# A nanobody against UPF0251 protein Fbal_3118

The target is UPF0251 protein Fbal_3118 from Ferrimonas balearica.

Target sequence: MVRPRKPRCLCANAPCSLFKPNGIPARDLPRQRLTAEEFEALSLVDAEGLNQLQAAERMGVSRQTLGNALGRARRKIAEAITQGHAIELPSEVEGA

Starting nanobody, numbered sequentially along the chain: QVQLVESGGGLVQAGDSLRLSCAASGRTSSIKDVAWFRQAPGKEREFVAAISWGPGIKYYADSVRGRFTISKDNAKNTVNLRMNSLKSEDTAIYYCAAEKIFALLRAYREDIYDYWGQGTQVTVSS

Co-folded model of the target and the binder:
Amino acid sequence: MVRPRKPRCLCANAPCSLFKPNGIPARDLPRQRLTAEEFEALSLVDAEGLNQLQAAERMGVSRQTLGNALGRARRKIAEAITQGHAIELPSEVEGA
Amino acid sequence: QVQLVESGGGLVQAGDSLRLSCAASGRTSSIKDVAWFRQAPGKEREFVAAISWGPGIKYYADSVRGRFTISKDNAKNTVNLRMNSLKSEDTAIYYCAAEKIFALLRAYREDIYDYWGQGTQVTVSS
């Protein structure tokens, strides 16, 4: 089996985009995939401490859109931790 | 608090490749994103590419997507821009910029960046 020379995630010099429980190969785990919008919402509100209005303004979305994305992100993280899923982060933001 | 120094600029021919580096020093633990912008003579500064410092999420301007690759080296606190298939339209001063508050969807906006390097000249001749 030939492995690609440059896989998308090389943890030697870059952060990994996948978080998972120990002891089970990633291919055998259900995945929760965070979109860029969901990841940014979670990062701004829950990691950086912005309120939802501040986060929505920074992201260029409505407060309602921010709240919906945050809710989905929180649910995905909670399900992954409580049910042993892998968490997959976005690798690239689509189109400018 | 944070200093950014670009390197790797120069004169090349169309079709060539070039690699720019942005070295960060000082209180680099506060950096959340690093981006490359460029400014051609007589034009406004424009976004090229960005990378989030932690997860390595990348963002490219449409004009460079597929030709340029942004990457980071956490051990050296550097961000690199590999520029392939260079065109005369890529001639510009290339600036490295960094910011302290995370951004993805609007990482293309120059007004969110707190720190800027001095720039490095890239000239692509026909």

All structures and binding effects described here are computed, and none has been measured.

## K58T/F102L

In CDR2, the binder's Lys58 forms backbone-to-backbone hydrogen bonds with target Ser91 and Val93. In CDR3, Phe102 rests against target Phe39, Glu40 and Ser43 and hydrogen-bonds through its backbone to target Arg58.

The candidate is predicted to improve binding and becomes the current lead. Thr58 and Leu102 retain the backbone bonds, but the leucine packs only against Phe39. The binder also loses the Lys32 salt bridge to target Glu48 and the Tyr60 contact with target Glu92. These thinner contacts do not explain the gain, which cannot be assigned to either mutation.

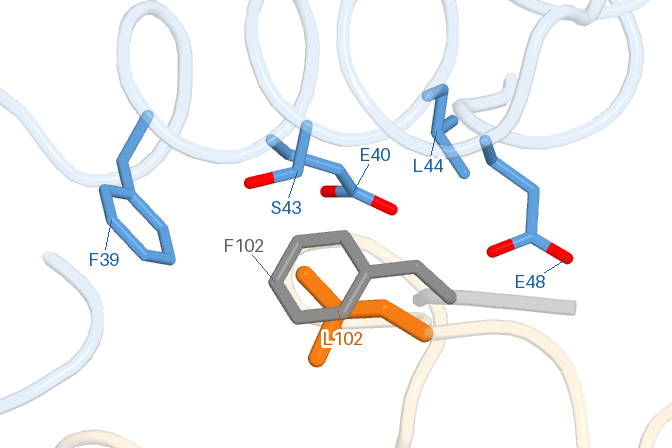
F102L beside target Phe39, Glu40 and Ser43, with the old side chain gray, the new one orange and target residues blue. In every panel, a dashed line is a polar contact in that particular model; a bond that most other predictions lack is treated as absent in the text.

## I57K/L105I

The binder's Ile57 lies against target Phe39, Pro90 and Glu92. Leu105 touches target Glu37 and Met59, with a backbone hydrogen bond to Glu40.

This pair underperforms badly in silico, and no reliable binding mode emerges. Lysine may bring charge into a largely nonpolar contact, while isoleucine branches close to a hydrogen-bonded backbone.

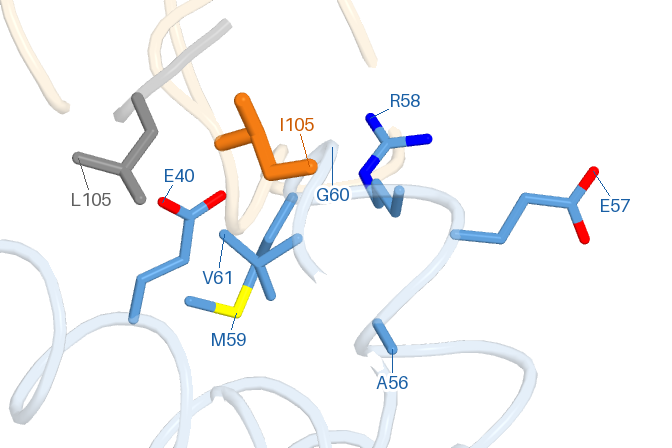
L105I overlaid on the earlier pose, near target Glu40 and Met59.

## I57L/T58I

These mutations alter the binder's Ile57, on target Phe39, Pro90 and Glu92, and its neighbor Thr58, backbone-paired with target Ser91 and Val93.

Predicted binding falls sharply, and the nanobody cannot be placed with confidence. Both new residues are hydrophobic, so shape may matter here as well as oiliness.

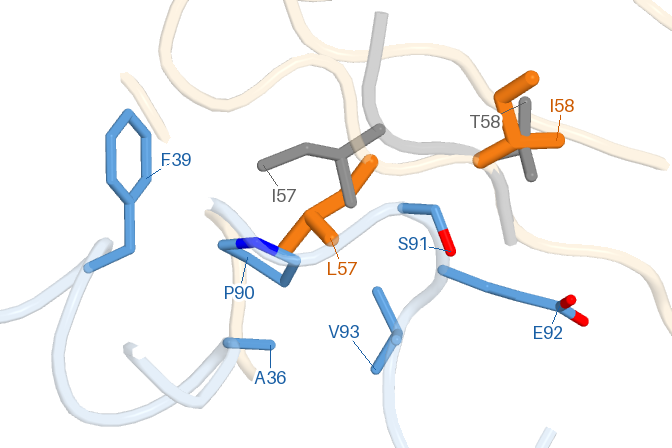
I57L/T58I overlaid on the earlier pose, near target Phe39 and Pro90 through Val93.

## L104V/L105M

In CDR3, Leu104 contacts target Ala36, Glu40 and Val93, and Leu105 contacts target Glu37 and Met59. Both hydrogen-bond to Glu40 through the backbone.

The candidate is predicted to impair binding severely, leaving its orientation uncertain. Valine is shorter than leucine and methionine more flexible, so either could loosen the fit around Glu40.

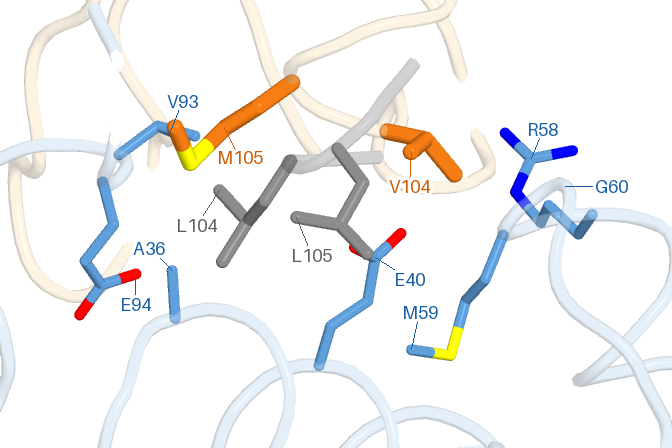
L104V/L105M overlaid on the earlier pose, near target Ala36, Glu40 and Met59.

## E99Y/I112E

Both CDR3 positions face target Arg58: Glu99 forms a salt bridge with it, and Ile112 only grazes it.

In silico, the candidate falls far behind the current lead and yields no trustworthy complex. An acid at 112 apparently cannot make up for tyrosine at 99, although it could be harmful in itself.

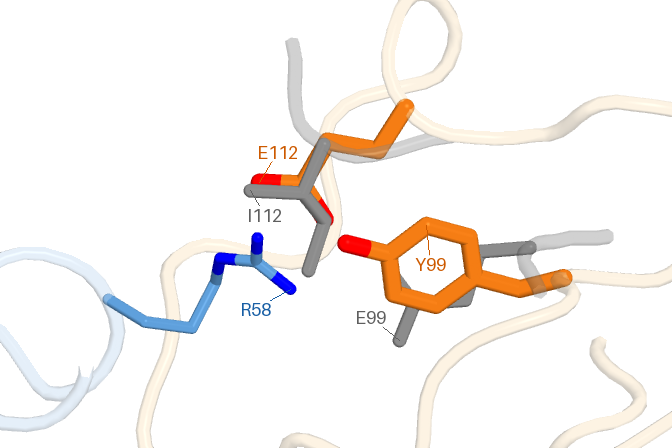
E99Y/I112E with target Arg58.

## E99Q/L104N

Amides replace the binder's Glu99, the salt-bridge partner of target Arg58, and Leu104, which sits on target Ala36, Glu40 and Val93.

A large loss of binding is predicted, with no dependable geometry. Removing a charge and making a nonpolar contact polar are both plausible causes.

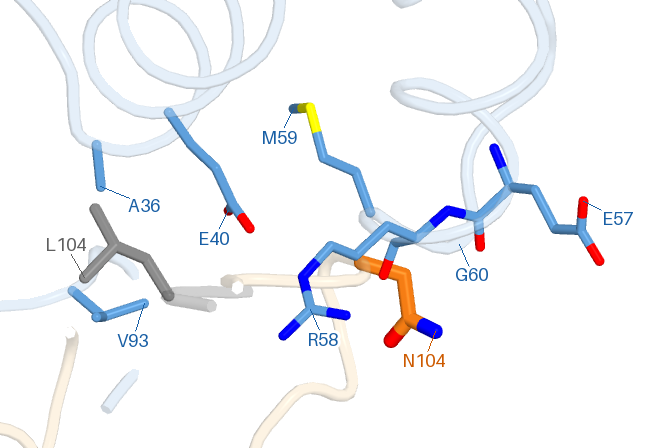
L104N overlaid on the earlier pose, near target Ala36, Glu40 and Val93.

## G54N/L102F

Gly54 in CDR2 brushes target Ala14 and Pro15. Leu102, which packs against target Phe39 and bonds through its backbone to target Arg58, reverts to phenylalanine.

The combination underperforms by a wide margin in silico. Phe102 recovers its contacts with Glu40 and Ser43, and the binder's Ile57 gains one with target Ser91, while Asn54 finds no stable partner. The added contacts do not account for the decline; perhaps the loop needs glycine's conformational freedom.

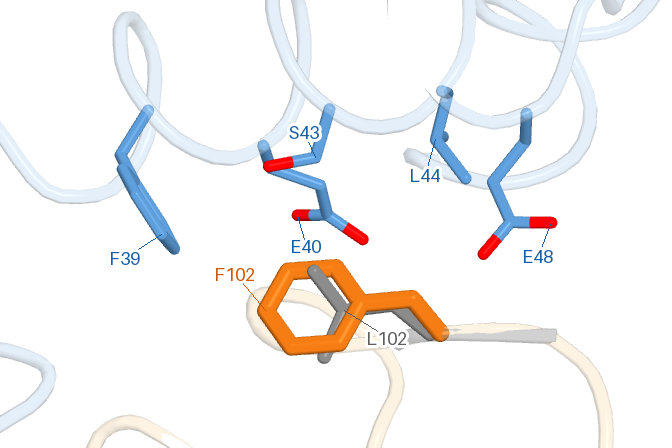
L102F beside target Phe39, Glu40 and Ser43.

## Y59F/L102Q

The binder's Tyr59 lies against target Val93 and Ala96, and Leu102 against target Phe39.

Together the mutations are predicted to impair binding greatly, and no clear arrangement is found. Phenylalanine keeps the ring but drops the hydroxyl. The likelier liability is glutamine, a polar group facing an aromatic surface.

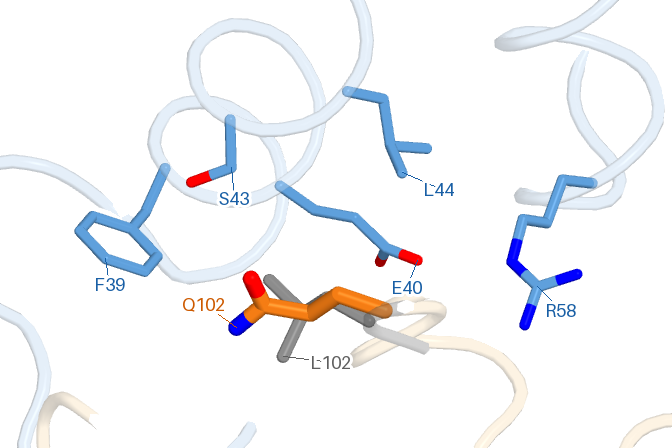
L102Q overlaid on the earlier pose, near target Phe39 and Glu40.

## I101L/L104F

The binder's Ile101 meets target Arg58 through both packing and a backbone hydrogen bond. Leu104 occupies the surface formed by target Ala36, Glu40 and Val93.

The computed result is much poorer, with the binding mode unresolved. A ring may be too bulky at 104, or altered branching at 101 may disturb the loop.

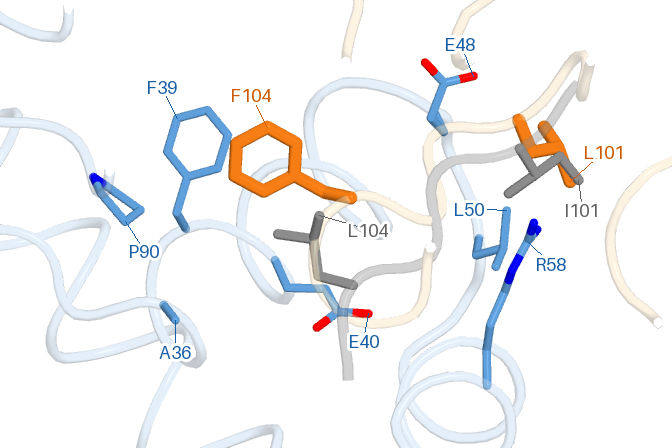
I101L/L104F with target Ala36, Phe39, Glu40 and Arg58.

## P55V/A103S

Pro55 in CDR2 rests on target Phe39, while Ala103 in CDR3 lightly touches target Glu40 and Arg58.

This candidate strongly underperforms in silico. Val55 reaches target Leu89 as well as Phe39, and Ser103 hydrogen-bonds to Arg58. Elsewhere in the binder, Lys32 regains its salt bridge and Leu104 meets Phe39, but Leu105 leaves target Met59. The contacts offer no clear explanation, though losing proline's rigidity could be costly.

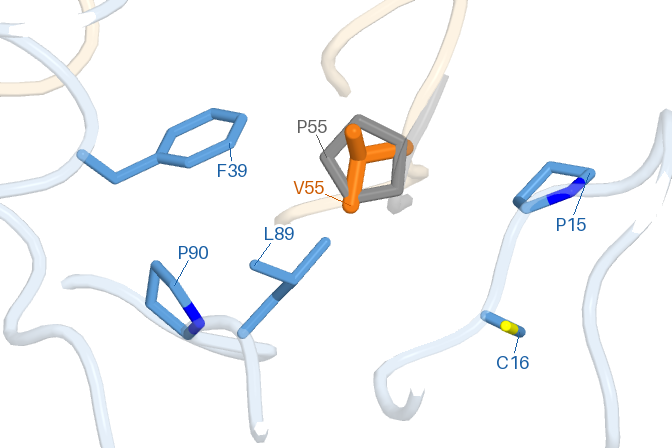
P55V near target Phe39 and Leu89.

## P55D/E99D

Aspartate replaces both the binder's Pro55, on target Phe39, and Glu99, paired with target Arg58.

Binding is predicted to suffer heavily, and the model settles on no convincing complex. A carboxylate is probably a poor neighbor for Phe39. The effect of shortening the acid at 99 cannot be separated out.

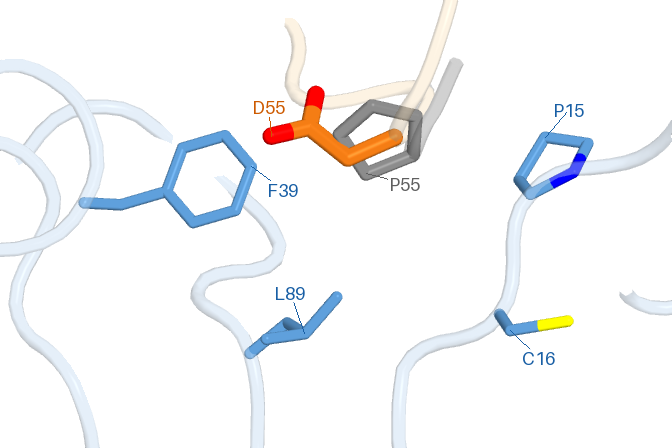
P55D overlaid on the earlier pose, near target Pro15, Phe39 and Leu89.

## P55W/A103K

Larger side chains replace the binder's Pro55, against target Phe39, and Ala103, at the edge of target Glu40 and Arg58.

The pair is predicted to impair binding drastically, and its placement is unreliable. Tryptophan may crowd the site, while lysine could be repelled by Arg58 despite the nearby acid.

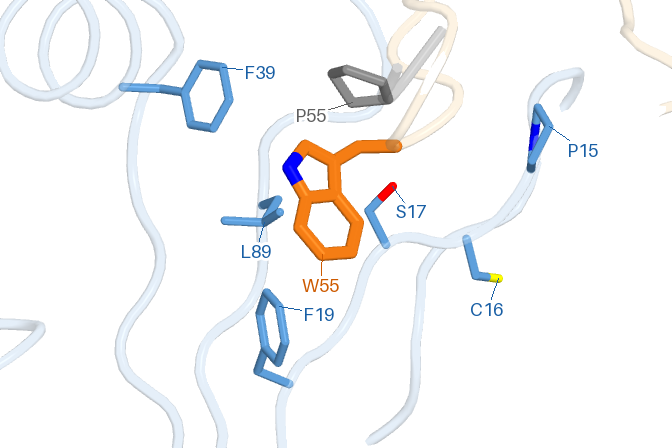
P55W near target Pro15, Phe19, Phe39 and Leu89.

## T58R/E99D

The binder's Thr58 pairs its backbone with target Ser91 and Val93, and Glu99 forms the salt bridge to target Arg58.

The candidate outperforms the current lead by a wide margin in silico and replaces it, carrying Leu102 forward. The binder's new Arg58 keeps the backbone pairing and adds a hydrogen bond to the backbone of target Pro15. Asp99 makes only marginal contact with target Arg58. The binder's Lys32 and Tyr60 regain target Glu48 and Glu92, respectively, and Leu102 now also touches target Glu40.

Arginine's long reach may supply a second anchor for CDR2, although neither mutation is tested alone. The salt bridge at 99 appears dispensable in this setting.

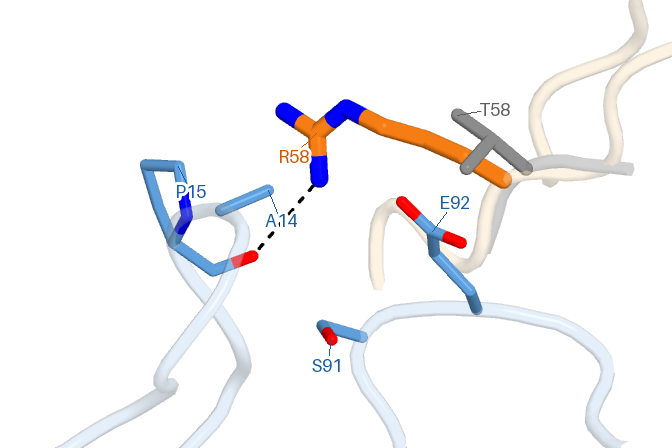
T58R near target Pro15, Ser91 and Glu92.

## G54S/D99T

In the current lead, Gly54 has no persistent target contact and Asp99 only skims target Arg58.

Predicted binding drops steeply, with no credible docked structure. So few contacts cannot explain this; the residues may instead shape their loops, or the charge at 99 may act at a distance.

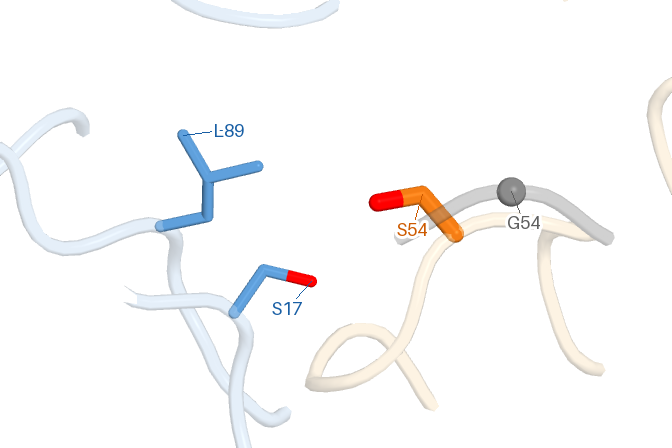
G54S overlaid on the earlier pose, near target Ser17 and Leu89.

## I57N/L102Q

The binder's Ile57 and Leu102 both pack against target Phe39. The former also touches target Pro90 and Glu92, and the latter target Glu40.

This candidate underperforms severely in silico, without a well-defined interface. Two polar amides probably serve Phe39 poorly, in keeping with the earlier candidates that put polar residues at these positions.

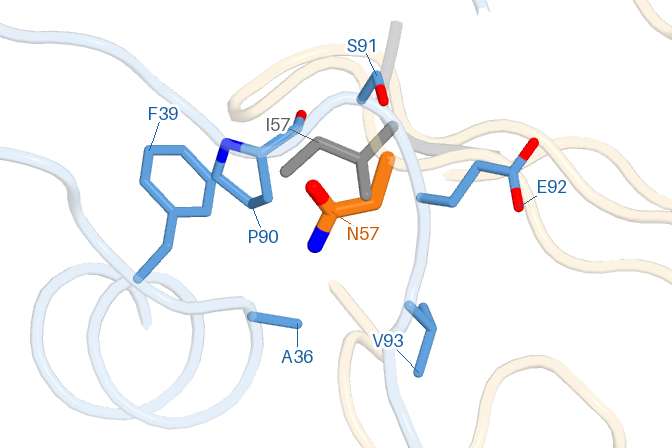
I57N overlaid on the earlier pose, near target Phe39, Pro90 and Glu92.

## G54D/G56D

Two glycines flank the binder's Pro55. Gly54 has no regular target partner, and Gly56 just reaches target Ser91.

The mutations are predicted to impair binding markedly, leaving the complex in doubt. Aspartates may strain a turn suited to glycine, and they add negative charge against an acidic site.

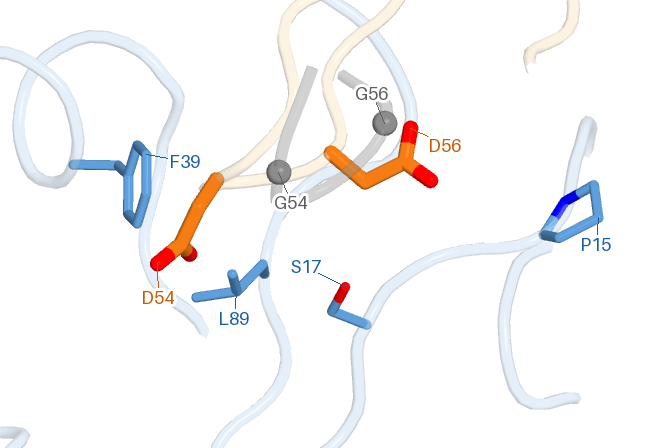
G54D/G56D overlaid on the earlier pose, near target Pro15, Ser17 and Leu89.

## I57L/L102I

Isomers are exchanged at the binder's Ile57, on target Phe39, Pro90 and Glu92, and Leu102, on target Phe39 and Glu40.

The swap fares far worse in silico and gives no reliable orientation. Since size and hydrophobicity are essentially preserved, branching seems to matter at one or both positions.

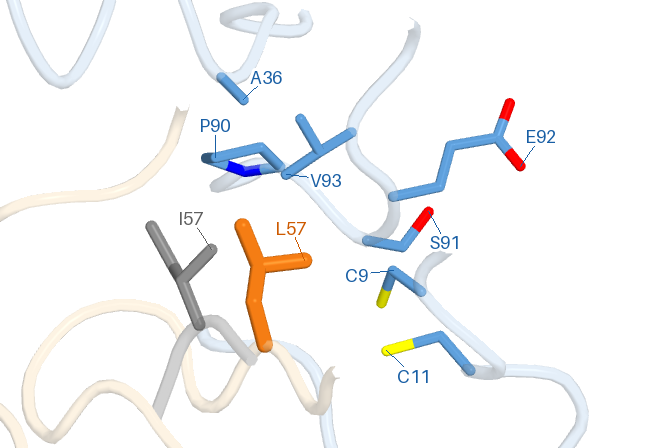
I57L near target Pro90, Glu92 and Val93.

## R58I/R106Q

The binder's Arg58 bonds to the backbones of target Pro15, Ser91 and Val93. Arg106 hydrogen-bonds to the backbone of target Glu57 and lies across target Met59 and Gly60.

A substantial loss of binding is predicted. Ile58 keeps the backbone pairing and Gln106 the packing, but the bonds to Pro15 and Glu57 disappear. The binder's Tyr60 also leaves target Glu92, while Asp99 gains a salt bridge to target Arg58. Losing two long hydrogen-bond donors, and their positive charges, probably outweighs that gain.

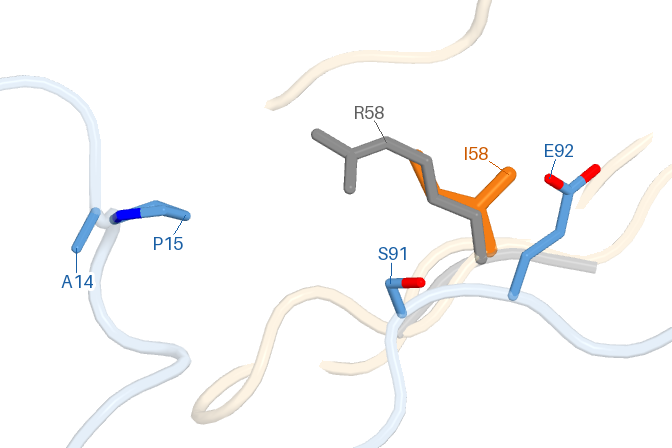
R58I near target Pro15, Ser91 and Glu92.

## What the predictions favor

The best design is the T58R/E99D candidate, which differs from the start by K58R/E99D/F102L. It far outperforms the starting nanobody in silico, with a moderately confident predicted interface.

Its sequence is: QVQLVESGGGLVQAGDSLRLSCAASGRTSSIKDVAWFRQAPGKEREFVAAISWGPGIRYYADSVRGRFTISKDNAKNTVNLRMNSLKSEDTAIYYCAADKILALLRAYREDIYDYWGQGTQVTVSS

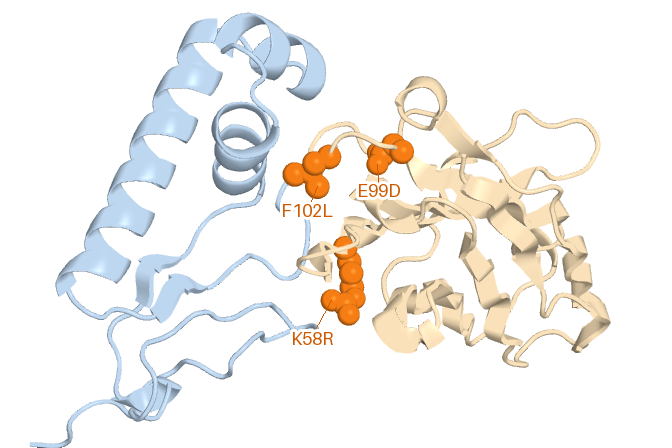
The complete complex, with the target pale blue, the binder pale orange and side chains that differ from the start as orange spheres.

Because mutations always come in pairs, preferences at single positions are inferences. The predictions favor compact nonpolar residues around target Phe39, supplied by the binder's Pro55, Ile57 and Leu102. They also favor leucines at 104 and 105, whose backbones bond to target Glu40, and Ile101 against target Arg58.

Around this core, the binder's Arg58 and Arg106 reach the target backbone at Pro15 and Glu57. The main chain at 58 pairs with target Ser91 and Val93, supported by Tyr59. The binder's Lys32 and Arg65 complement target Glu48 and Glu92. Position 99 is acidic in every lead, though a direct salt bridge seems optional.

The predictions argue against polar or oversized replacements in the core, giving up the CDR2 glycines, and assuming that leucine and isoleucine are interchangeable. On this target, additional contacts alone do not ensure better predicted binding.